# Edits to a minibinder against Pedobacter cryoconitis alpha-galactosidase

The target was alpha-galactosidase from Pedobacter cryoconitis, possibly a single domain of it.

Target sequence: MTDGREEEITKAEYASQMSLWCMLASPLAATNDIRHMTEEVKRILLNPEVILLNQDSLGKQAVRKLNNETWIVFLKPLANGDYALAILNRTDQTRKITYNFGLTGNYQIRDLWQHKVIATGNNWSGNVNSYETKLFRLIRK

Starting binder sequence: GYRVLLILPAPPDENGEIDEEELEREIEEFLRELRKIIPTVRYRVIRVPNKDGTVKRIVIFYYRD

The two are predicted to dock like this:
């Protein structure tokens, strides 16, 4: 709902924005005043795995793999042969996706917001909450 | 080359003013945290005029790669 509950939407929105910005080759820009961020928002902006993904030495921006009414998916090649994968649910409802990476090989799927490997494979299936972006590092096995 | 890492605004208050000491403290806090990730991070502050004649600050964190 969009009835003025900006604090809750703002947290999920910031994490989603951060996830998407790290897939670009552009700098990470926030809209919040540097002087007036909560500690939680600062933690989102300062996630080291996300920052290092954006700053990857290969310097290649992600390719948009899917863009429809429900999903936006980005895939970013990284210098060491890994990939980053971002899956955004652009709807107001939790939705399930199965996404095949379209990559040769088998991958450890590391969730960069949970800071852990959550699965292994060449696809990922799971629920994505309303306006959430899943952000994974795909580590070639 | 130089790479820009993070850009954060500091708009003026309702009187068109900015508390410079507060801004400096918050910049230093961010710089300390960013340097834990990329030790060579530096920053620059630029002044950007608004249409109403006030001036906002844009803080740019960057490093040499």
């Amino acid at each position: 709902m969009t009835d003025g509950r900006e604090e809750e939407i703002t947290k999920a929105e910031y994490a989603s924005q951060m996830s998407l910005w790290c897939m670009l080759a552009s700098p990470l820009a926030a809209t919040n005043d540097i002087r007036h961020m909560t500690e939680e928002v600062k933690r989102i902006l300062l996630n080291p795995e996300v920052i290092l993904l954006n700053q990857d030495s290969l310097g290649k921006q992600a390719v948009r793999k899917l863009n429809n009414e429900t999903w936006i998916v980005f895939l970013k090649p990284l210098a060491n042969g890994d990939y980053a994968l971002a899956i955004l649910n652009r709807t107001d409802q939790t939705r399930k996706i199965t996404y095949n990476f379209g990559l040769t090989g088998n991958y450890q799927i590391r969730d960069l917001w949970q800071h852990k490997v959550i699965a292994t494979g060449n696809n990922w299936s799971g629920n994505v909450n309303s306006y959430e972006t899943k952000l994974f590092r795909l580590i070639r096995k | 080359g130089y790479r820009v890492l993070l850009i954060l605004p500091a708009p003026p208050d309702e009187n068109g003013e900015i508390d410079e000491e507060e801004l400096e403290r918050e910049i230093e806090e961010f710089l300390r945290e960013l340097r834990k990730i990329i030790p060579t991070v530096r920053y620059r502050v630029i002044r950007v005029p608004n249409k109403d004649g006030t001036v906002k600050r844009i803080v740019i964190f960057y490093y040499r790669d």

No binder described here was made or tested, and all structures and binding effects are computed predictions.

## The binder's first strand and helix

Trial 1 combined A10→V and F30→I in the starting binder, which served as the current lead. A10, in the first strand, grazed target D33, I34 and R35, while F30, in the helix, packed against target I34, M37, K42 and L46. The variant was predicted to bind less strongly and could not be placed reliably on the target. Isoleucine may have underfilled the aromatic ring's site, or valine may have crowded the strand.

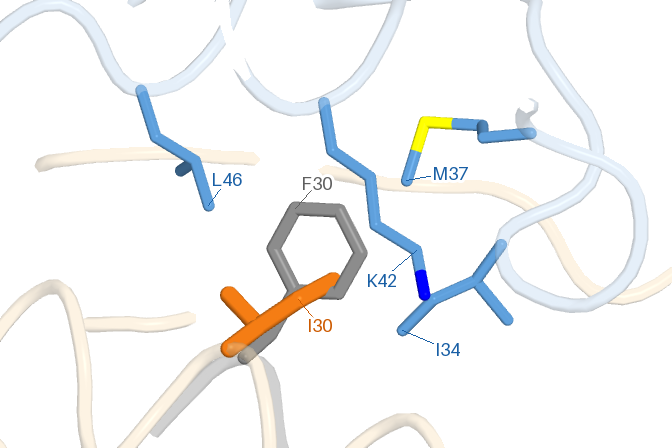
F30→I beside target I34, M37, K42 and L46, with the old side chain in gray, the new one in orange and target residues in blue. These views use one predicted model apiece and draw its polar contacts as dashes; the text counts only contacts that most of the models share.

Trial 2 made R3→L and P9→V in the first strand. R3 hydrogen-bonded to target Q55, and P9 rested on target T31 and N32 while its backbone bonded to target I34. The pair had no clear effect on predicted binding. L3 made no stable contact, but V9 added a backbone hydrogen bond to target N32, using an amide hydrogen that proline lacks. Gain and loss may have offset each other.

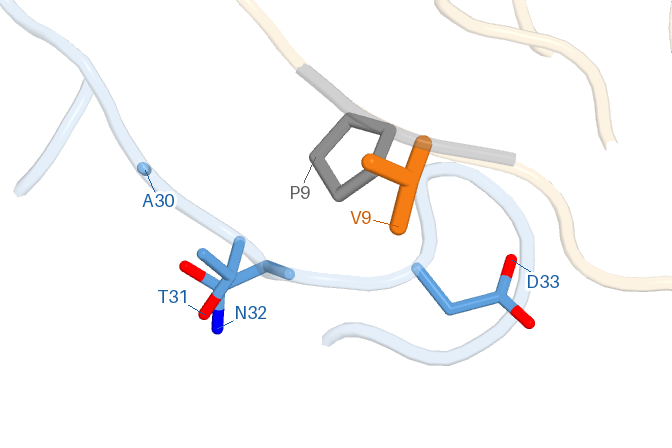
P9→V beside target A30, T31, N32 and D33.

Trial 3 paired P9→T with A10→S, where the strand ran along target T31 through R35. The variant behaved in the model as an equivalent of the current lead. T9 hydrogen-bonded to the backbone of target T31 and N32, and S10 to target R35. Such bonds may have yielded little because they replaced bonds to water.

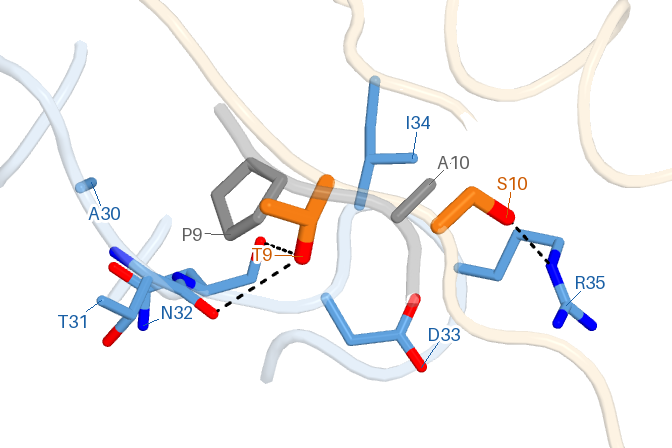
P9→T and A10→S along target residues A30 through R35.

Trial 4 tested L23→Y, at a helix position that packed against target R35. The edit reduced predicted binding, and no dependable pose emerged. The longer, rigid ring may not have fitted the space that leucine occupied beside the arginine.

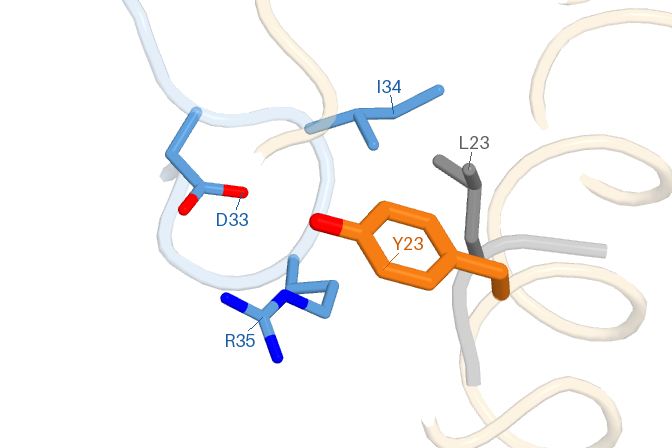
L23→Y near target D33, I34 and R35.

Trial 5 introduced L5→F and L6→E in the first strand. L5 paired through its backbone with target L28 and touched target Q55, and L6 packed on target L28. The variant was predicted to bind far less strongly, and its position on the target was uncertain. Either added bulk or a charge beside the target's leucine could have disrupted the strand pairing.

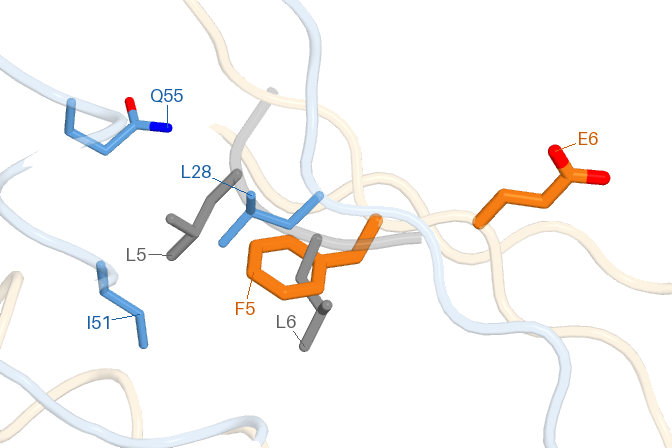
L5→F and L6→E near target L28, I51 and Q55, with the variant overlaid on the earlier design's pose.

Trial 6 combined P9→H, at the contact with target T31 and N32, and F30→E, on the patch around target I34, M37 and L46. The predicted effect was strongly unfavorable, with no reliable bound structure. Burying a carboxylate among nonpolar side chains was a plausible cause, although the histidine could also have contributed.

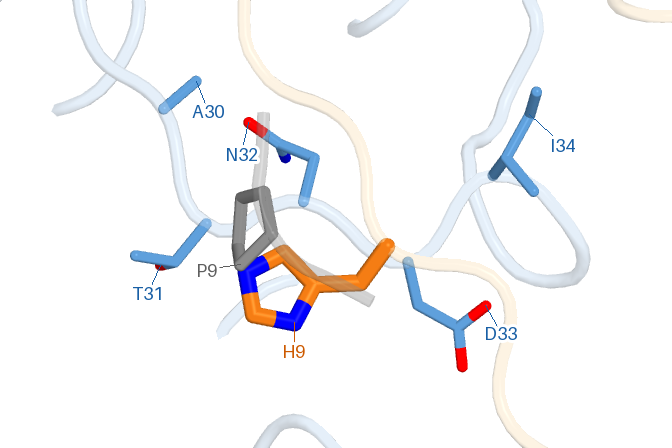
P9→H beside target residues A30 through I34.

## The surfaces around target Q55 and I34

Trial 7 made Y63→R in the third strand, where tyrosine packed against and hydrogen-bonded to target Q55. The variant behaved as an improved binder in the prediction and became the current lead. R63 bonded to both the side chain and the backbone of that glutamine. Binder R3 shifted toward the backbone of target N54, and binder I38 gained contact with target Q55. A flexible hydrogen-bond donor may have suited this polar edge better than a rigid ring.

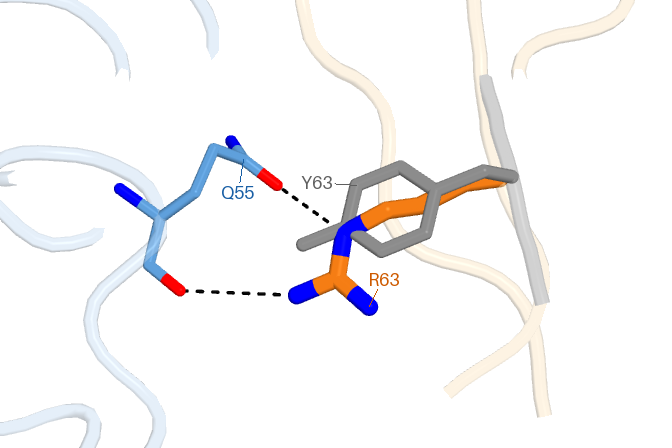
Y63→R beside target Q55.

Trial 8 combined I37→Q with the reversion R63→Y. I37, in the helix, packed on target P48, I51 and L52, and R63 bonded to target Q55. The edits sharply reduced predicted binding and left the pose unresolved. Because the starting design had bound in the model with Y63, much of the loss probably came from placing a polar amide on a hydrophobic patch.

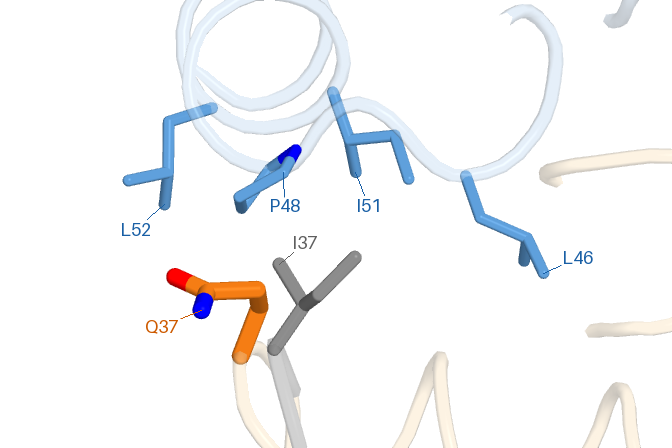
I37→Q near target L46, P48, I51 and L52.

Trial 9 made L6→I and E26→A. L6 touched target L28, while the helix residue E26 packed on target R35 and formed a salt bridge with target K42. The variant was predicted to bind more strongly, and both edits entered the current lead. I6 kept the contact with target L28, and A26 sat against target I34 and R35. The salt bridge was gone, but binder E22 formed one with target R35. A small nonpolar residue may have seated the helix better, or isoleucine may have stabilized the strand; the edits were not tested separately.

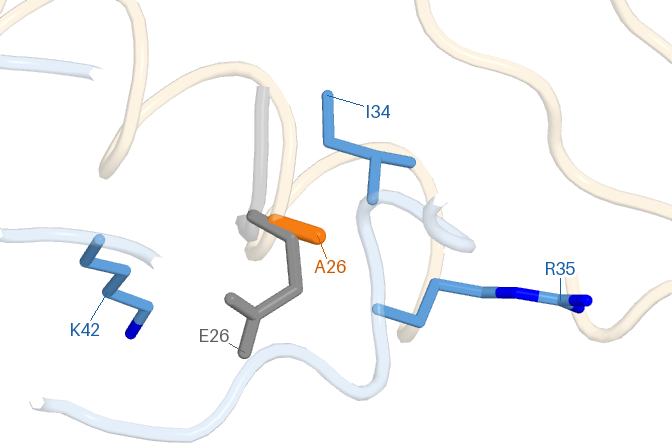
E26→A near target I34, R35 and K42.

Trial 10 introduced V4→E and L5→I in the first strand. V4 packed on target P27, and L5 contacted target L28 and Q55. The predicted effect was favorable, and this variant became the current lead. Both positions kept their contacts, and E4 added a backbone hydrogen bond to target Q55. Binder I7 reached target P27, while binder I6 lost contact with target L28. Isoleucine's preference for strands may have helped align this segment, although neither edit could be credited alone.

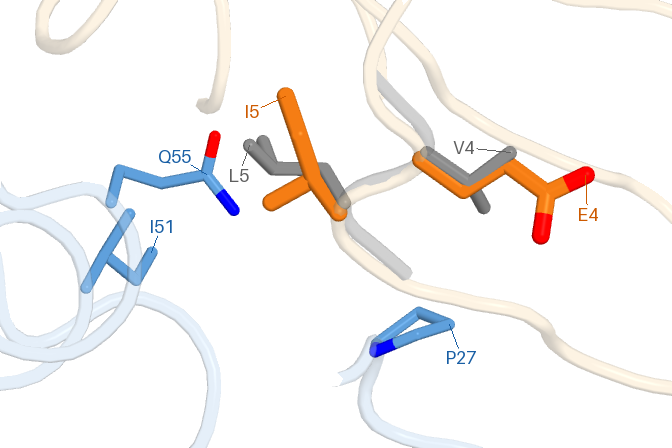
V4→E and L5→I near target P27, I51 and Q55.

## The binder's loop and adjoining strand

Trial 11 made E14→S and I18→V in the loop before the helix. E14 had no lasting target contact, and I18 only brushed target R35. The variant behaved in the model much like the current lead, which was retained. S14 and V18 remained just as peripheral, which probably explained the tolerance.

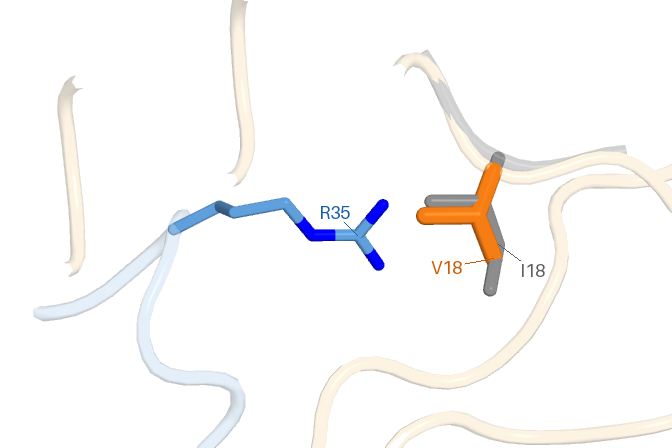
I18→V near target R35.

Trial 12 tested P9→T alone, at the contact with target T31, N32 and I34. The edit left predicted binding essentially as it was. T9 touched target T31 and again added hydrogen bonds to the backbone of target T31 and N32. As with valine, extra bonding brought no clear advantage, perhaps because proline's rigidity was comparably useful.

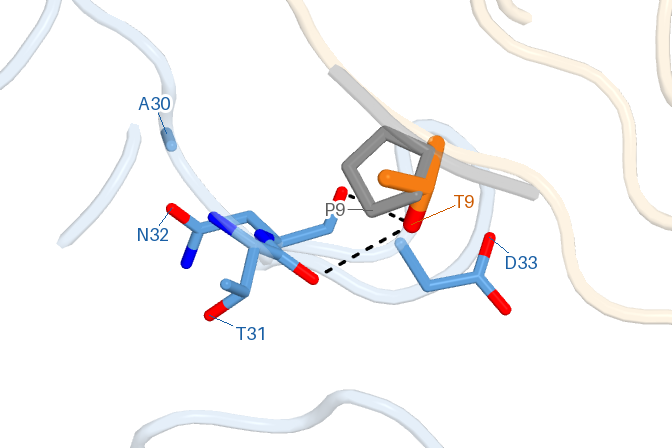
P9→T beside target A30, T31, N32 and D33.

Trial 13 made I7→T, at a strand residue that packed on target P27 and paired with the backbone of target L28 and A30. The variant was predicted to bind about as strongly as the current lead. T7 lost the proline contact but kept the pairing, and binder L8 gained contact with target A30 and M37. The backbone therefore appeared to matter more here than side-chain hydrophobicity.

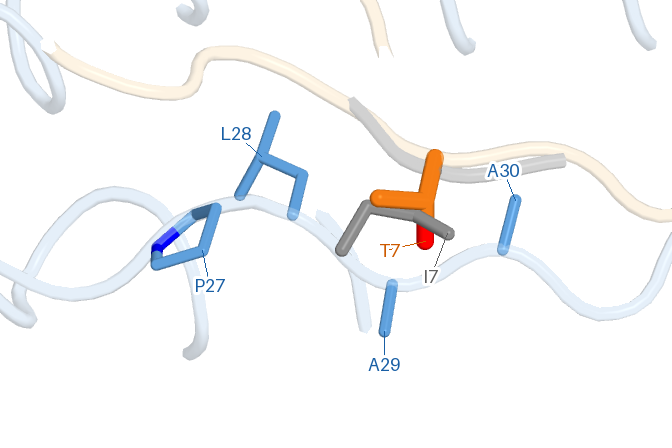
I7→T along target P27, L28, A29 and A30.

Trial 14 tested E14→S alone, at a loop position away from the target. It had no appreciable predicted effect. Serine likewise made no steady contact, suggesting that the charge here mattered little.

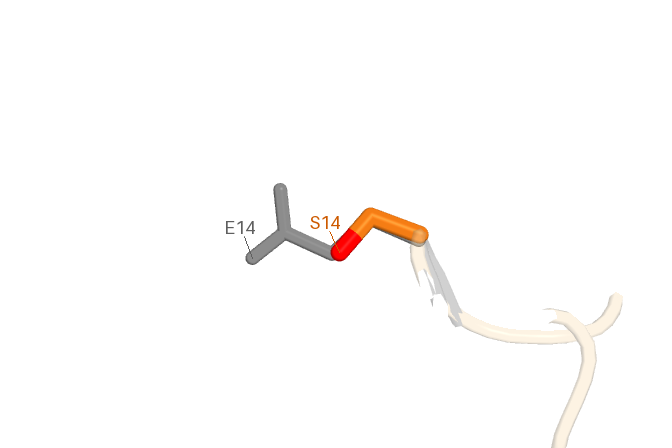
E14→S, with no target residue near enough to be shown.

## The helix face and interface margins

Trial 15 combined P11→V and L34→Q. P11, at the start of the loop, rested on target D33 and bonded through its backbone to target R35. L34, in the helix, packed on target L46. The variant behaved as a compromised binder in the prediction. V11 made backbone hydrogen bonds to target D33 and R35, but Q34 scarcely reached target L46. The lost nonpolar packing was the likelier cause, though it was not isolated.

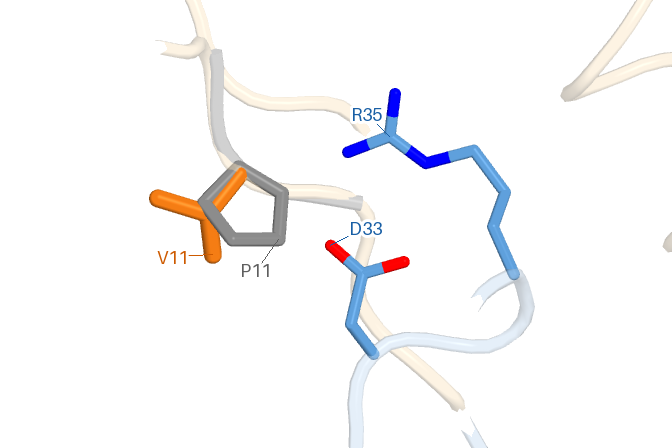
P11→V beside target D33 and R35.

Trial 16 made F30→W, where phenylalanine now contacted target M37 and L46. The edit left predicted binding about the same. W30 also reached target I34, K42 and L45, but binder A10 and L23 lost contact with target R35, as did binder I37 with target L46. The larger ring seemed to fit at some cost to neighboring contacts.

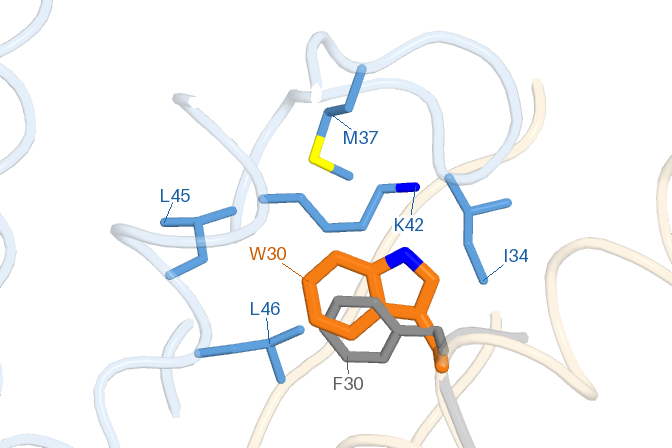
F30→W among target I34, M37, K42, L45 and L46.

Trial 17 tested R63→K. In the current lead, R63 now only skimmed target Q55. The variant was predicted to bind with similar strength. K63 hydrogen-bonded to that glutamine, while binder R3 and E4 lost bonds to target D56 and Q55, respectively. Either flexible, basic side chain appeared to suit this edge.

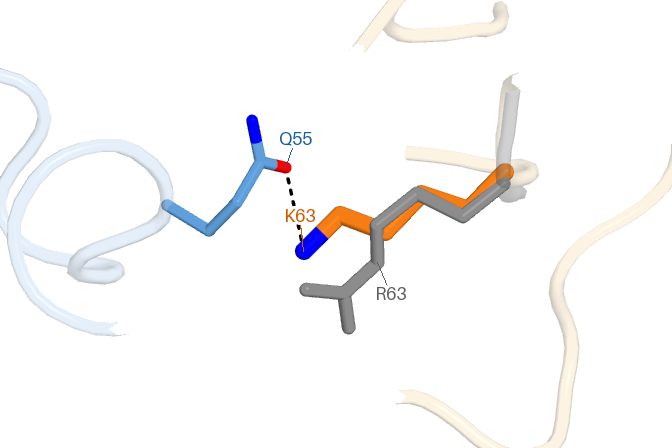
R63→K beside target Q55.

Trial 18 combined I7→T and P9→T, whose original side chains packed on target P27 and on target T31 and N32, respectively. Together they had no clear effect on predicted binding. T7 preserved the strand pairing and T9 added its hydrogen bonds, much as each had alone, with no sign of cooperation.

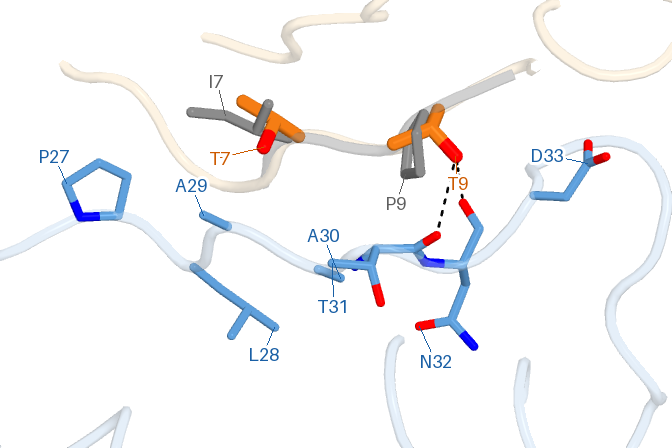
I7→T and P9→T along target residues P27 through D33.

Trial 19 made P11→I, at the contact with target D33 and R35. The variant behaved in the model as an equivalent of the current lead. I11 formed the same backbone bonds that valine had. Tolerance of this similar branched residue supported the inference that L34→Q had caused the loss in trial 15.

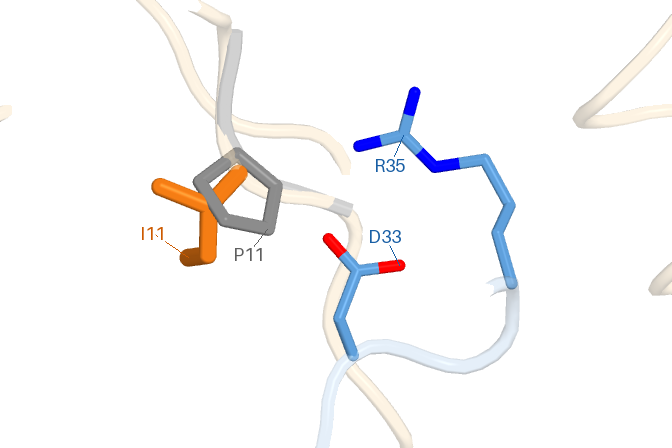
P11→I beside target D33 and R35.

## What the target wants from a binder

The best design came from trial 10 and carried V4→E, L5→I, L6→I, E26→A and Y63→R. It was predicted to bind far better than the starting design, with a confidently modelled interface.

Final binder sequence: GYREIIILPAPPDENGEIDEEELERAIEEFLRELRKIIPTVRYRVIRVPNKDGTVKRIVIFYRRD

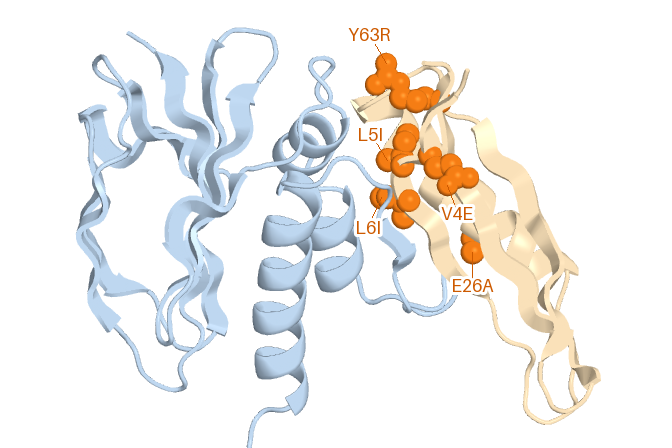
The final complex, with the target in pale blue, the binder in pale orange and side chains that differ from the start as orange spheres.

The predictions favored a binder strand paired with the target backbone, through binder positions 5, 7 and 9 opposite target L28, A30 and I34. Isoleucine suited positions 5 and 6, position 7 accepted threonine, and positions 9 and 11 accepted proline or branched residues. Additional hydrogen bonds at positions 9 to 11 brought no clear gain.

They also favored a nonpolar helix face: an aromatic residue at binder position 30 against target M37 and L46, leucine at 34 against target L46, and isoleucine at 37 against target P48, I51 and L52. Near target R35, the favored design had leucine at binder position 23 and alanine at 26, giving up the latter's salt bridge. At the polar edge around target Q55, arginine or lysine suited binder position 63, and the backbone of E4 supplied further bonding.

The predictions argued against tyrosine at binder position 23, polar or charged residues at 30, 34 and 37, and phenylalanine at 5 together with glutamate at 6. Apart from the tyrosine, these cautions were inferred from trials with paired edits.